# Mutating a minibinder against a GFA family protein

The target was a GFA family protein from Roseobacteraceae.

Target sequence: MTLACHCLDCQRMSASAFSLGAMIPASGFRIVKGRPVARPLPGSRRHHFFCPLCMTLLFTKVEGADERVNVRVTLCDDSSWFTPFVETMTQDRLPWAVTPAVHSYDAFPTPAEFQRLLAEFARWGESG

Starting binder: QWPGVTKLTVDVDEDDDDDVKVKVNVEYADDDDDNYVLRPFLIRIRSNDNDVIEIVVVIMLPKQ

All structures and binding outcomes here were predicted by computation, and none was measured.

## Variant 1

Once Y36→M + I45→L + I53→V + P62→F was introduced, the predicted interaction weakened relative to the starting binder. In the binder's fourth strand, I53 had covered target G34, P36, C51 and L58, but the shorter valine reached only C51 and L58. Binder L45 traded target C54 for L58, and M36 only grazed target A122. Thinner hydrophobic packing may have outweighed F62's added contact with target E126.

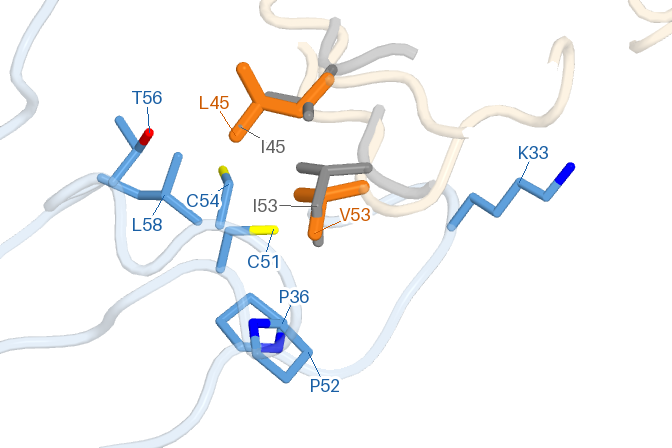
I53→V and I45→L near target P36, C51, C54 and L58, with old side chains gray, new ones orange and target residues blue. In every panel, a dashed line is a polar contact in that particular model; a bond that most other predictions lack is treated as absent in the text.

## Variant 2

Introduced into the running best, L8→W + L42→F + I45→Q + M60→F was a large setback for predicted binding. In the binder's third strand, Q45 hydrogen-bonded to target T56, but placed an amide against C51 and L58, a patch probably better suited to hydrocarbon. Binder F60 also lost the methionine's contacts with target F121 and A122.

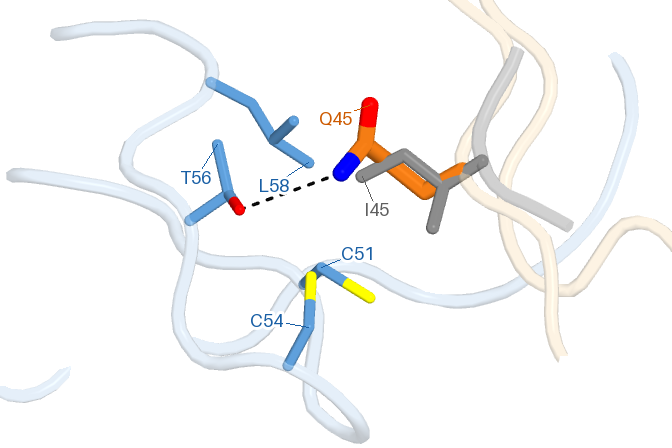
I45→Q among target C51, C54, T56 and L58.

## Variant 3

With K7→A + N35→G + S47→D + E54→K, the modelled complex was about as stable as before, and the running best stayed. Binder position 54, in the fourth strand, kept its backbone hydrogen bonds and packing with target V32 and K33 despite the charge reversal, suggesting that its charge mattered little. Binder loop residue 35 exchanged packing on target R123 for a backbone hydrogen bond to E126.

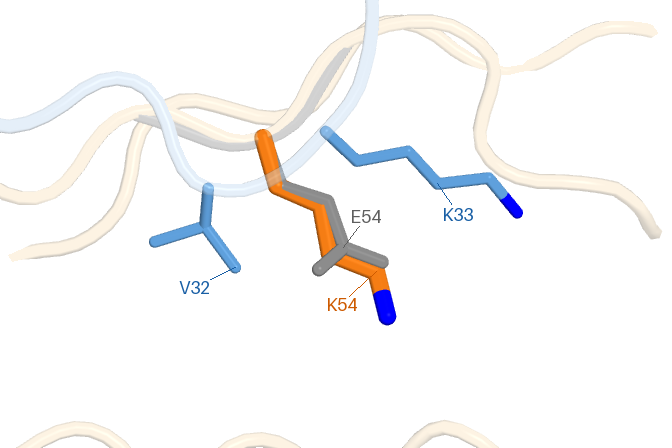
E54→K beside target V32 and K33.

## Variant 4

Once N35→H + V52→Q + E54→W + V56→Q went in, the computed interaction weakened. Binder H35 lost the contact with target R123, while the three fourth-strand positions kept their partners. Replacing valines with glutamines may have made that strand less stable, but the contacts offered no clear explanation.

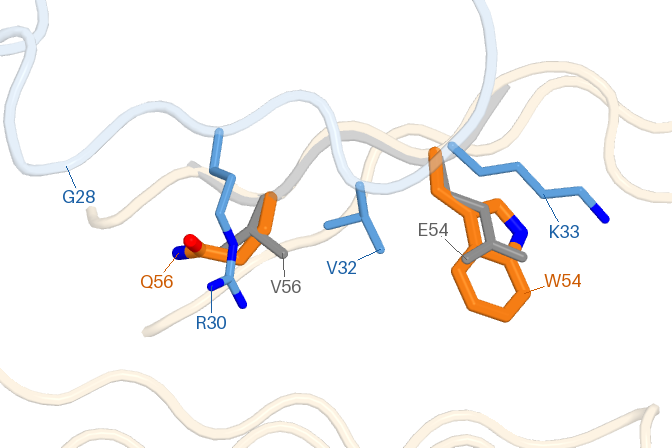
E54→W and V56→Q near target R30, V32 and K33.

## Variant 5

V12→Q + E54→Q + I55→Y + V57→Y was a major setback for predicted binding, and no reliable binding arrangement emerged. Binder I55 had nestled among target F29, I31, L58 and F59, and V57 against target I24 and V71. Tyrosines were plausibly too bulky and polar for these hydrophobic sites.

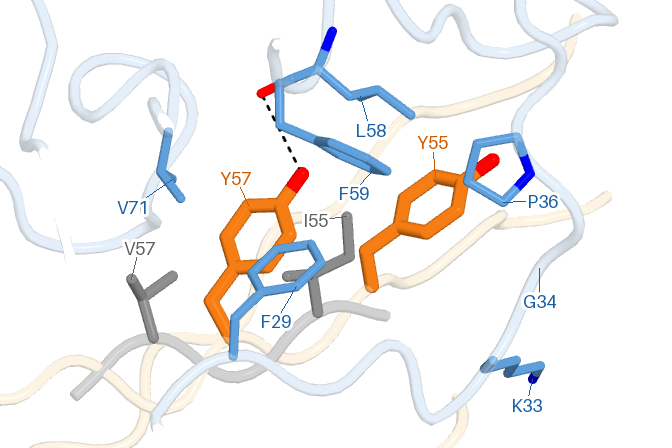
I55→Y and V57→Y with target F29, L58, F59 and V71.

## Variant 6

When the binder acquired V12→D + S47→A + E54→D + V58→A, the predicted complex became much less stable. Binder D12, in the first strand, lost the valine's packing on target R30 and V32. Binder D54 and A58 kept their backbone hydrogen bonds but stopped packing on target V32 and G28, respectively. Backbone pairing apparently needed side-chain support.

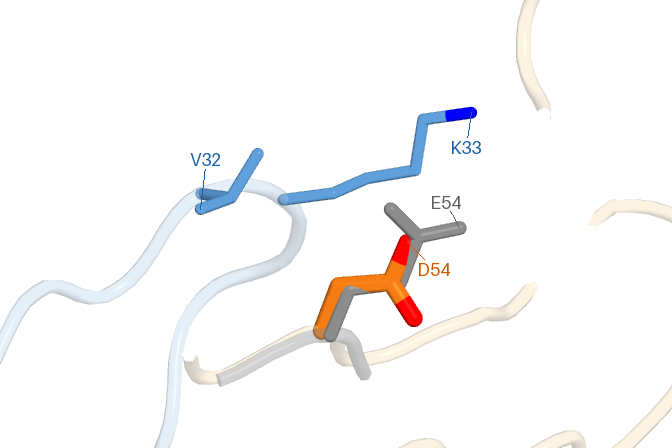
E54→D beside target V32 and K33.

## Variant 7

After E14→D + R39→L + L61→A, the predicted interaction persisted essentially unaltered, and the mutations were not kept. Binder position 14 still just brushed target V32, and position 39 made no lasting contact. Binder A61 lost the leucine's packing on target W81, which therefore seemed dispensable.

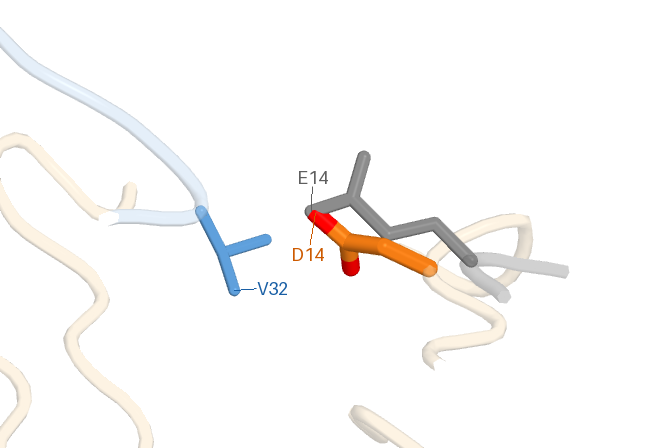
E14→D near target V32.

## Variant 8

Introduced together, L8→D + I45→Y + V52→I + V58→A set predicted binding far back, leaving the binder's placement uncertain. Tyrosine may have overfilled the site of binder I45 against target C51, C54 and T56. The mutations also removed hydrophobic groups that had rested on target S27 and G28, so no single cause could be assigned.

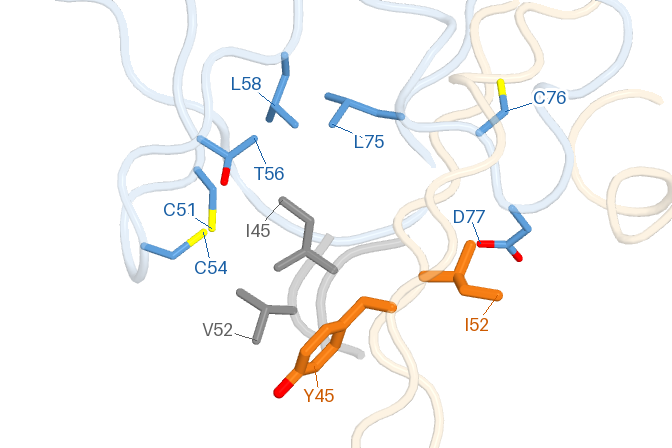
I45→Y and V52→I near target C51, C54, T56 and L58, with the variant laid onto the earlier design's pose.

## Variant 9

With V12→S + V52→Y + I53→V + I59→L, the modelled complex was less stable. As in variant 1, binder V53 fell short of target G34 and P36, and binder S12 gave up most of the packing on target R30 and V32. Binder L59 gained target V73, evidently without making up the difference.

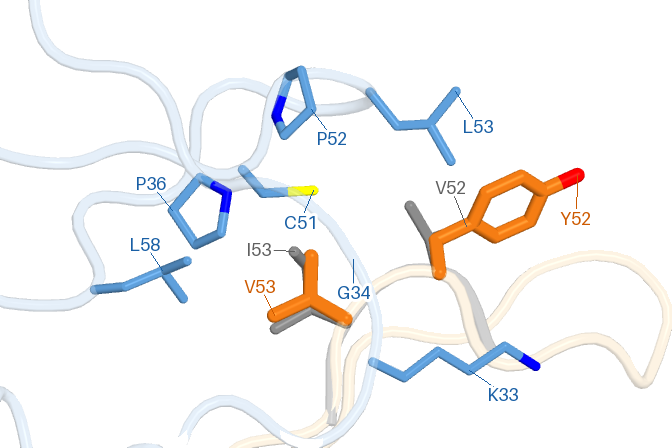
I53→V and V52→Y near target G34, P36, C51, L53 and L58.

## Variant 10

Once L8→V + F41→R + R44→F + D51→L was introduced, the predicted interaction was little changed, and the running best stayed. In the binder's third strand, R41 gave up packing on target W81 but formed a salt bridge with D78, while F44 lost the bridge to target D77. Gains and losses along this acidic loop may have cancelled.

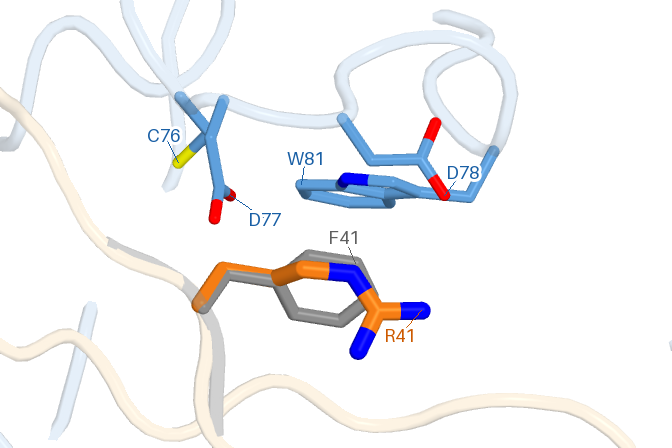
F41→R near target C76, D77, D78 and W81.

## Variant 11

Introduced into the binder, W2→Y + D13→E + E54→Y + I59→V was an improvement for predicted binding and became the running best. Binder Y2, Y54 and V59 kept their predecessors' partners, and E13 stayed off the target. Tyrosine suits β-strands, and its ring may have covered target V32 and K33 better. Elsewhere, binder E14 gained a salt bridge with target K33 and binder N35 a hydrogen bond to target E126, although the bridge to target D77 disappeared. No mutation could be credited alone.

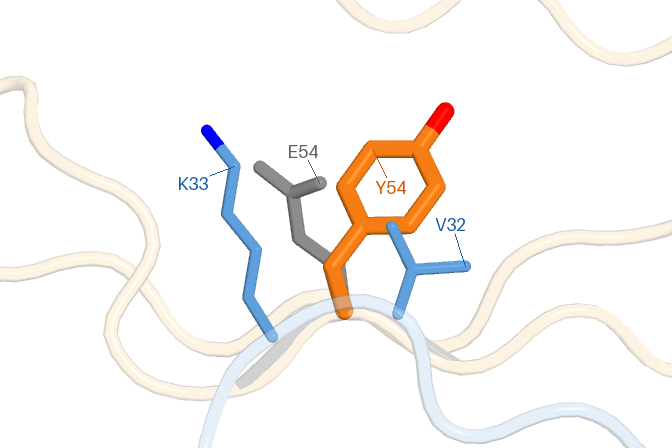
E54→Y beside target V32 and K33.

## Variant 12

When the binder took on E14→Y + R39→M + F41→I + V56→F, the computed complex became less stable. Binder Y14 replaced the salt bridge to target K33 with packing and a hydrogen bond at V32. Binder I41 shifted from target D78 toward V73, and neighbouring L42 lost its backbone pairing with target D77. Those polar losses may have outweighed the new packing, including binder M39 on target W81.

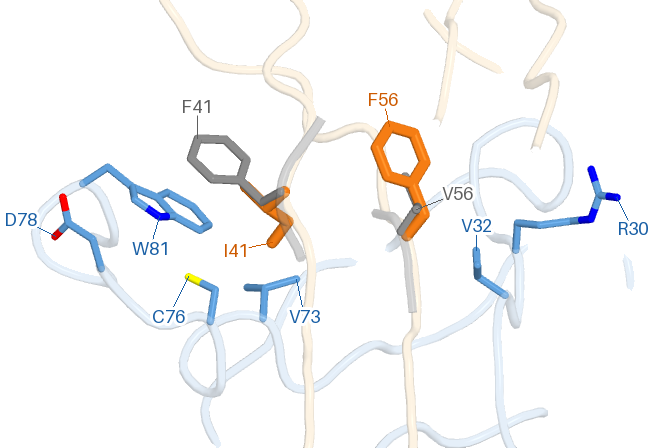
F41→I and V56→F with target R30, V32, V73, C76, D78 and W81.

## Variant 13

Once V12→A + E14→V + D18→G + L42→V was introduced, the predicted interaction strengthened, and all four were carried forward. Binder G18, in the second strand, made a backbone hydrogen bond to target K33, on which binder V14 and V20 now packed. Binder V42, a good strand former, kept the pairing with target D77. Binder A12 lost target R30, but V10 picked it up. The closer fit around target K33 perhaps compensated for losing its salt bridge.

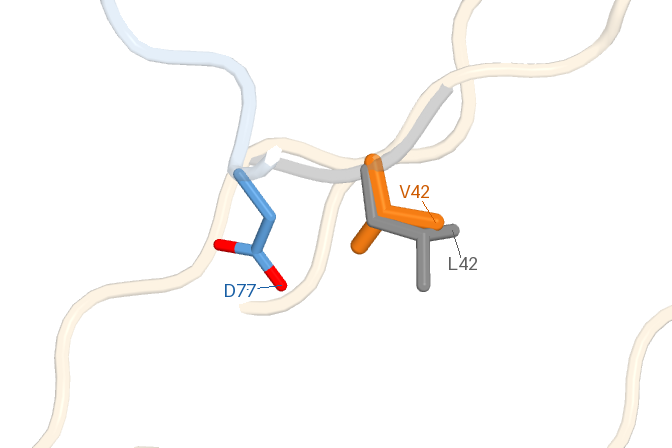
L42→V beside target D77.

## Variant 14

P3→M + V10→Q + Y54→F + V56→L was a setback for modelled binding. Binder F54 kept the tyrosine's contacts, and L56 added packing on target R30 and V32. However, binder Q10 lost its backbone hydrogen bond to target R30, and binder A12 and V14 came away from target V32 and K33, suggesting that the first strand had loosened.

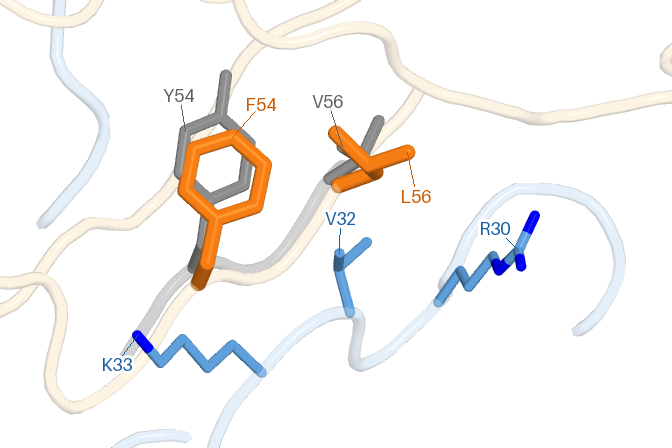
Y54→F and V56→L near target R30, V32 and K33.

## Variant 15

With N25→T + D32→A + V57→I, the predicted complex was more stable, and this became the running best. In the preceding design, binder V57 packed only on target I24, whereas isoleucine, one carbon larger, also reached V71, V73 and C76. Binder positions 25 and 32 made no lasting target contact, so better filling of this hydrophobic pocket was the likeliest explanation, though it was not tested alone.

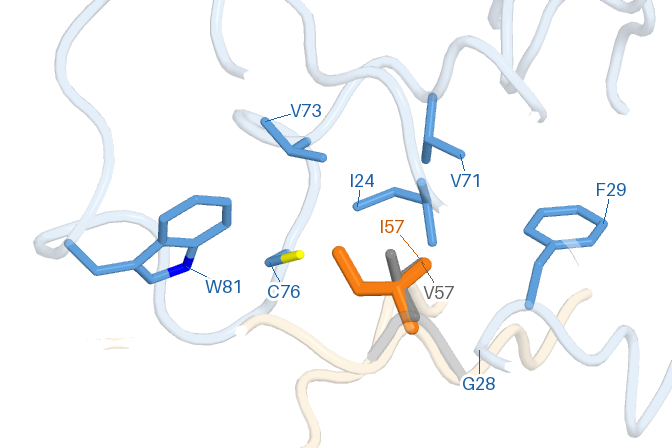
V57→I among target I24, V71, V73 and C76.

## Variant 16

After P3→A + L8→E + V10→E + I57→F, the predicted interaction weakened sharply. Binder F57 kept the pocket contacts and added target F29, but binder V42 lost its pairing with target D77, as though the ring had wedged the third strand away. The first-strand glutamates also gave up packing on target S27 and R30.

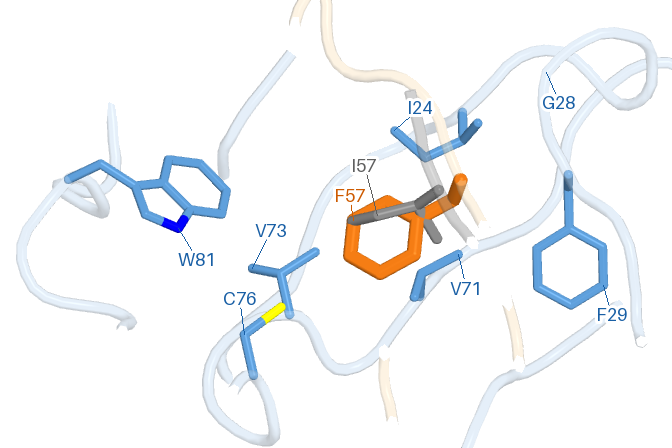
I57→F among target I24, F29, V71, V73 and C76.

## Variant 17

Introduced into the running best, D51→V + Y54→F + V58→A was a severe setback for predicted binding. The binder's fourth strand slipped out of register, with F54 pairing with target R30 instead of V32 and K33. Binder V51 moved onto target P36, C51 and L58, and A58 lost target G28. A new hydrophobic residue at one end and a weakened anchor at the other may have encouraged the slide.

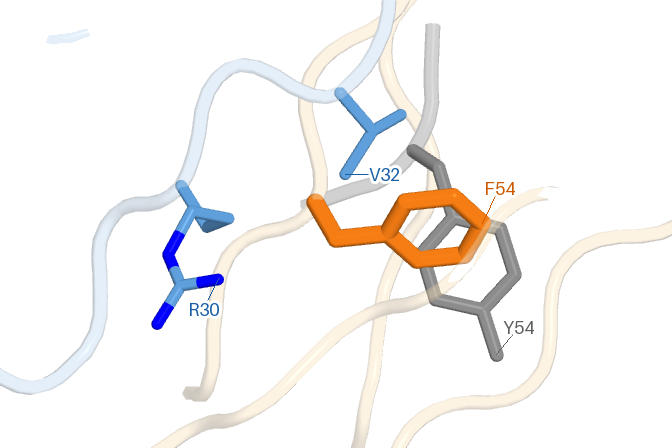
Y54→F near target R30 and V32, with the old binder laid onto the new pose.

## Variant 18

When the binder acquired G18→A + V42→W + I43→E + D51→E, the modelled complex became far less stable. Binder E43 still lay against target L75 and C76, putting a carboxylate on a nonpolar surface near acidic D77, probably at considerable cost. Binder A18 lost the hydrogen bond to target K33, while W42 added packing on target D77.

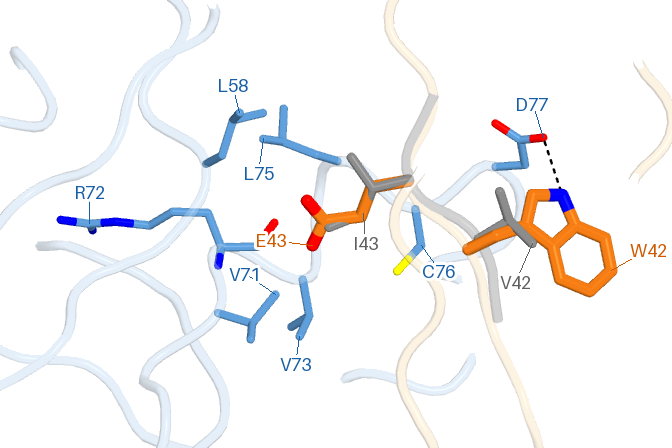
I43→E and V42→W near target L75, C76 and D77.

## Variant 19

Once L8→Y + V20→A + Y54→F was introduced, the predicted interaction weakened. Binder Y8 gained hydrogen bonds to target S27 and G28, but A20 no longer reached target V32, and binder G18 lost its bond to target K33. Binder F54 kept its contacts, so loosening of the second strand was a plausible cause.

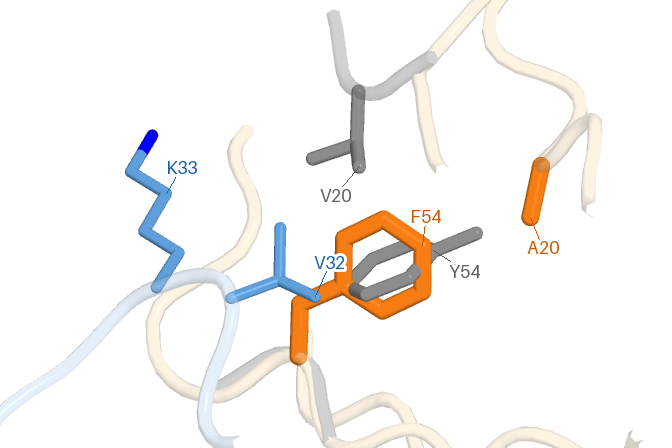
Y54→F and V20→A near target V32 and K33.

## What the predictions favor

The best design was variant 15, which carried the mutations of variants 11 and 13 along with its own. It had a confidently modelled interface and was predicted to bind far better than the starting binder.

Final binder: QYPGVTKLTVDAEVDDDGDVKVKVTVEYADDADDNYVLRPFVIRIRSNDNDVIYIVIVVMLPKQ

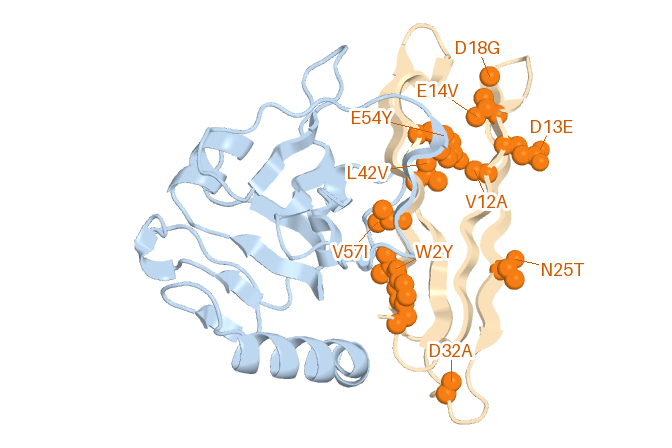
The whole final complex, with the target pale blue, the binder pale orange and side chains that differ from the start as orange spheres.

The predictions favor a binder that pairs edge to edge with the target, using the backbones of binder positions 54, 56 and 58 against target G28 to K33, and position 42 against target D77. Medium-sized hydrophobic side chains fill the surface between. These are binder I43 on target L75 and C76, I45 on C51, T56 and L58, I53 on P36 and L58, I55 on F29, I31 and F59, and I57 on I24, V71, V73 and C76.

Around this core, the favored binder has tyrosine at 54, valine at 58, valines at 10 and 20 covering target R30 and V32, and glycine at 18 beside target K33. Individual salt bridges appeared less important, since improved variants lost them.

Since mutations always came in groups, the warnings are inferences. The predictions disfavor aromatic rings at binder positions 45, 55 and 57, polar or charged groups at 43 and 45, and smaller side chains at 53 and 58. Every variant with Y54→F also fared worse, although the contacts showed no role for the hydroxyl.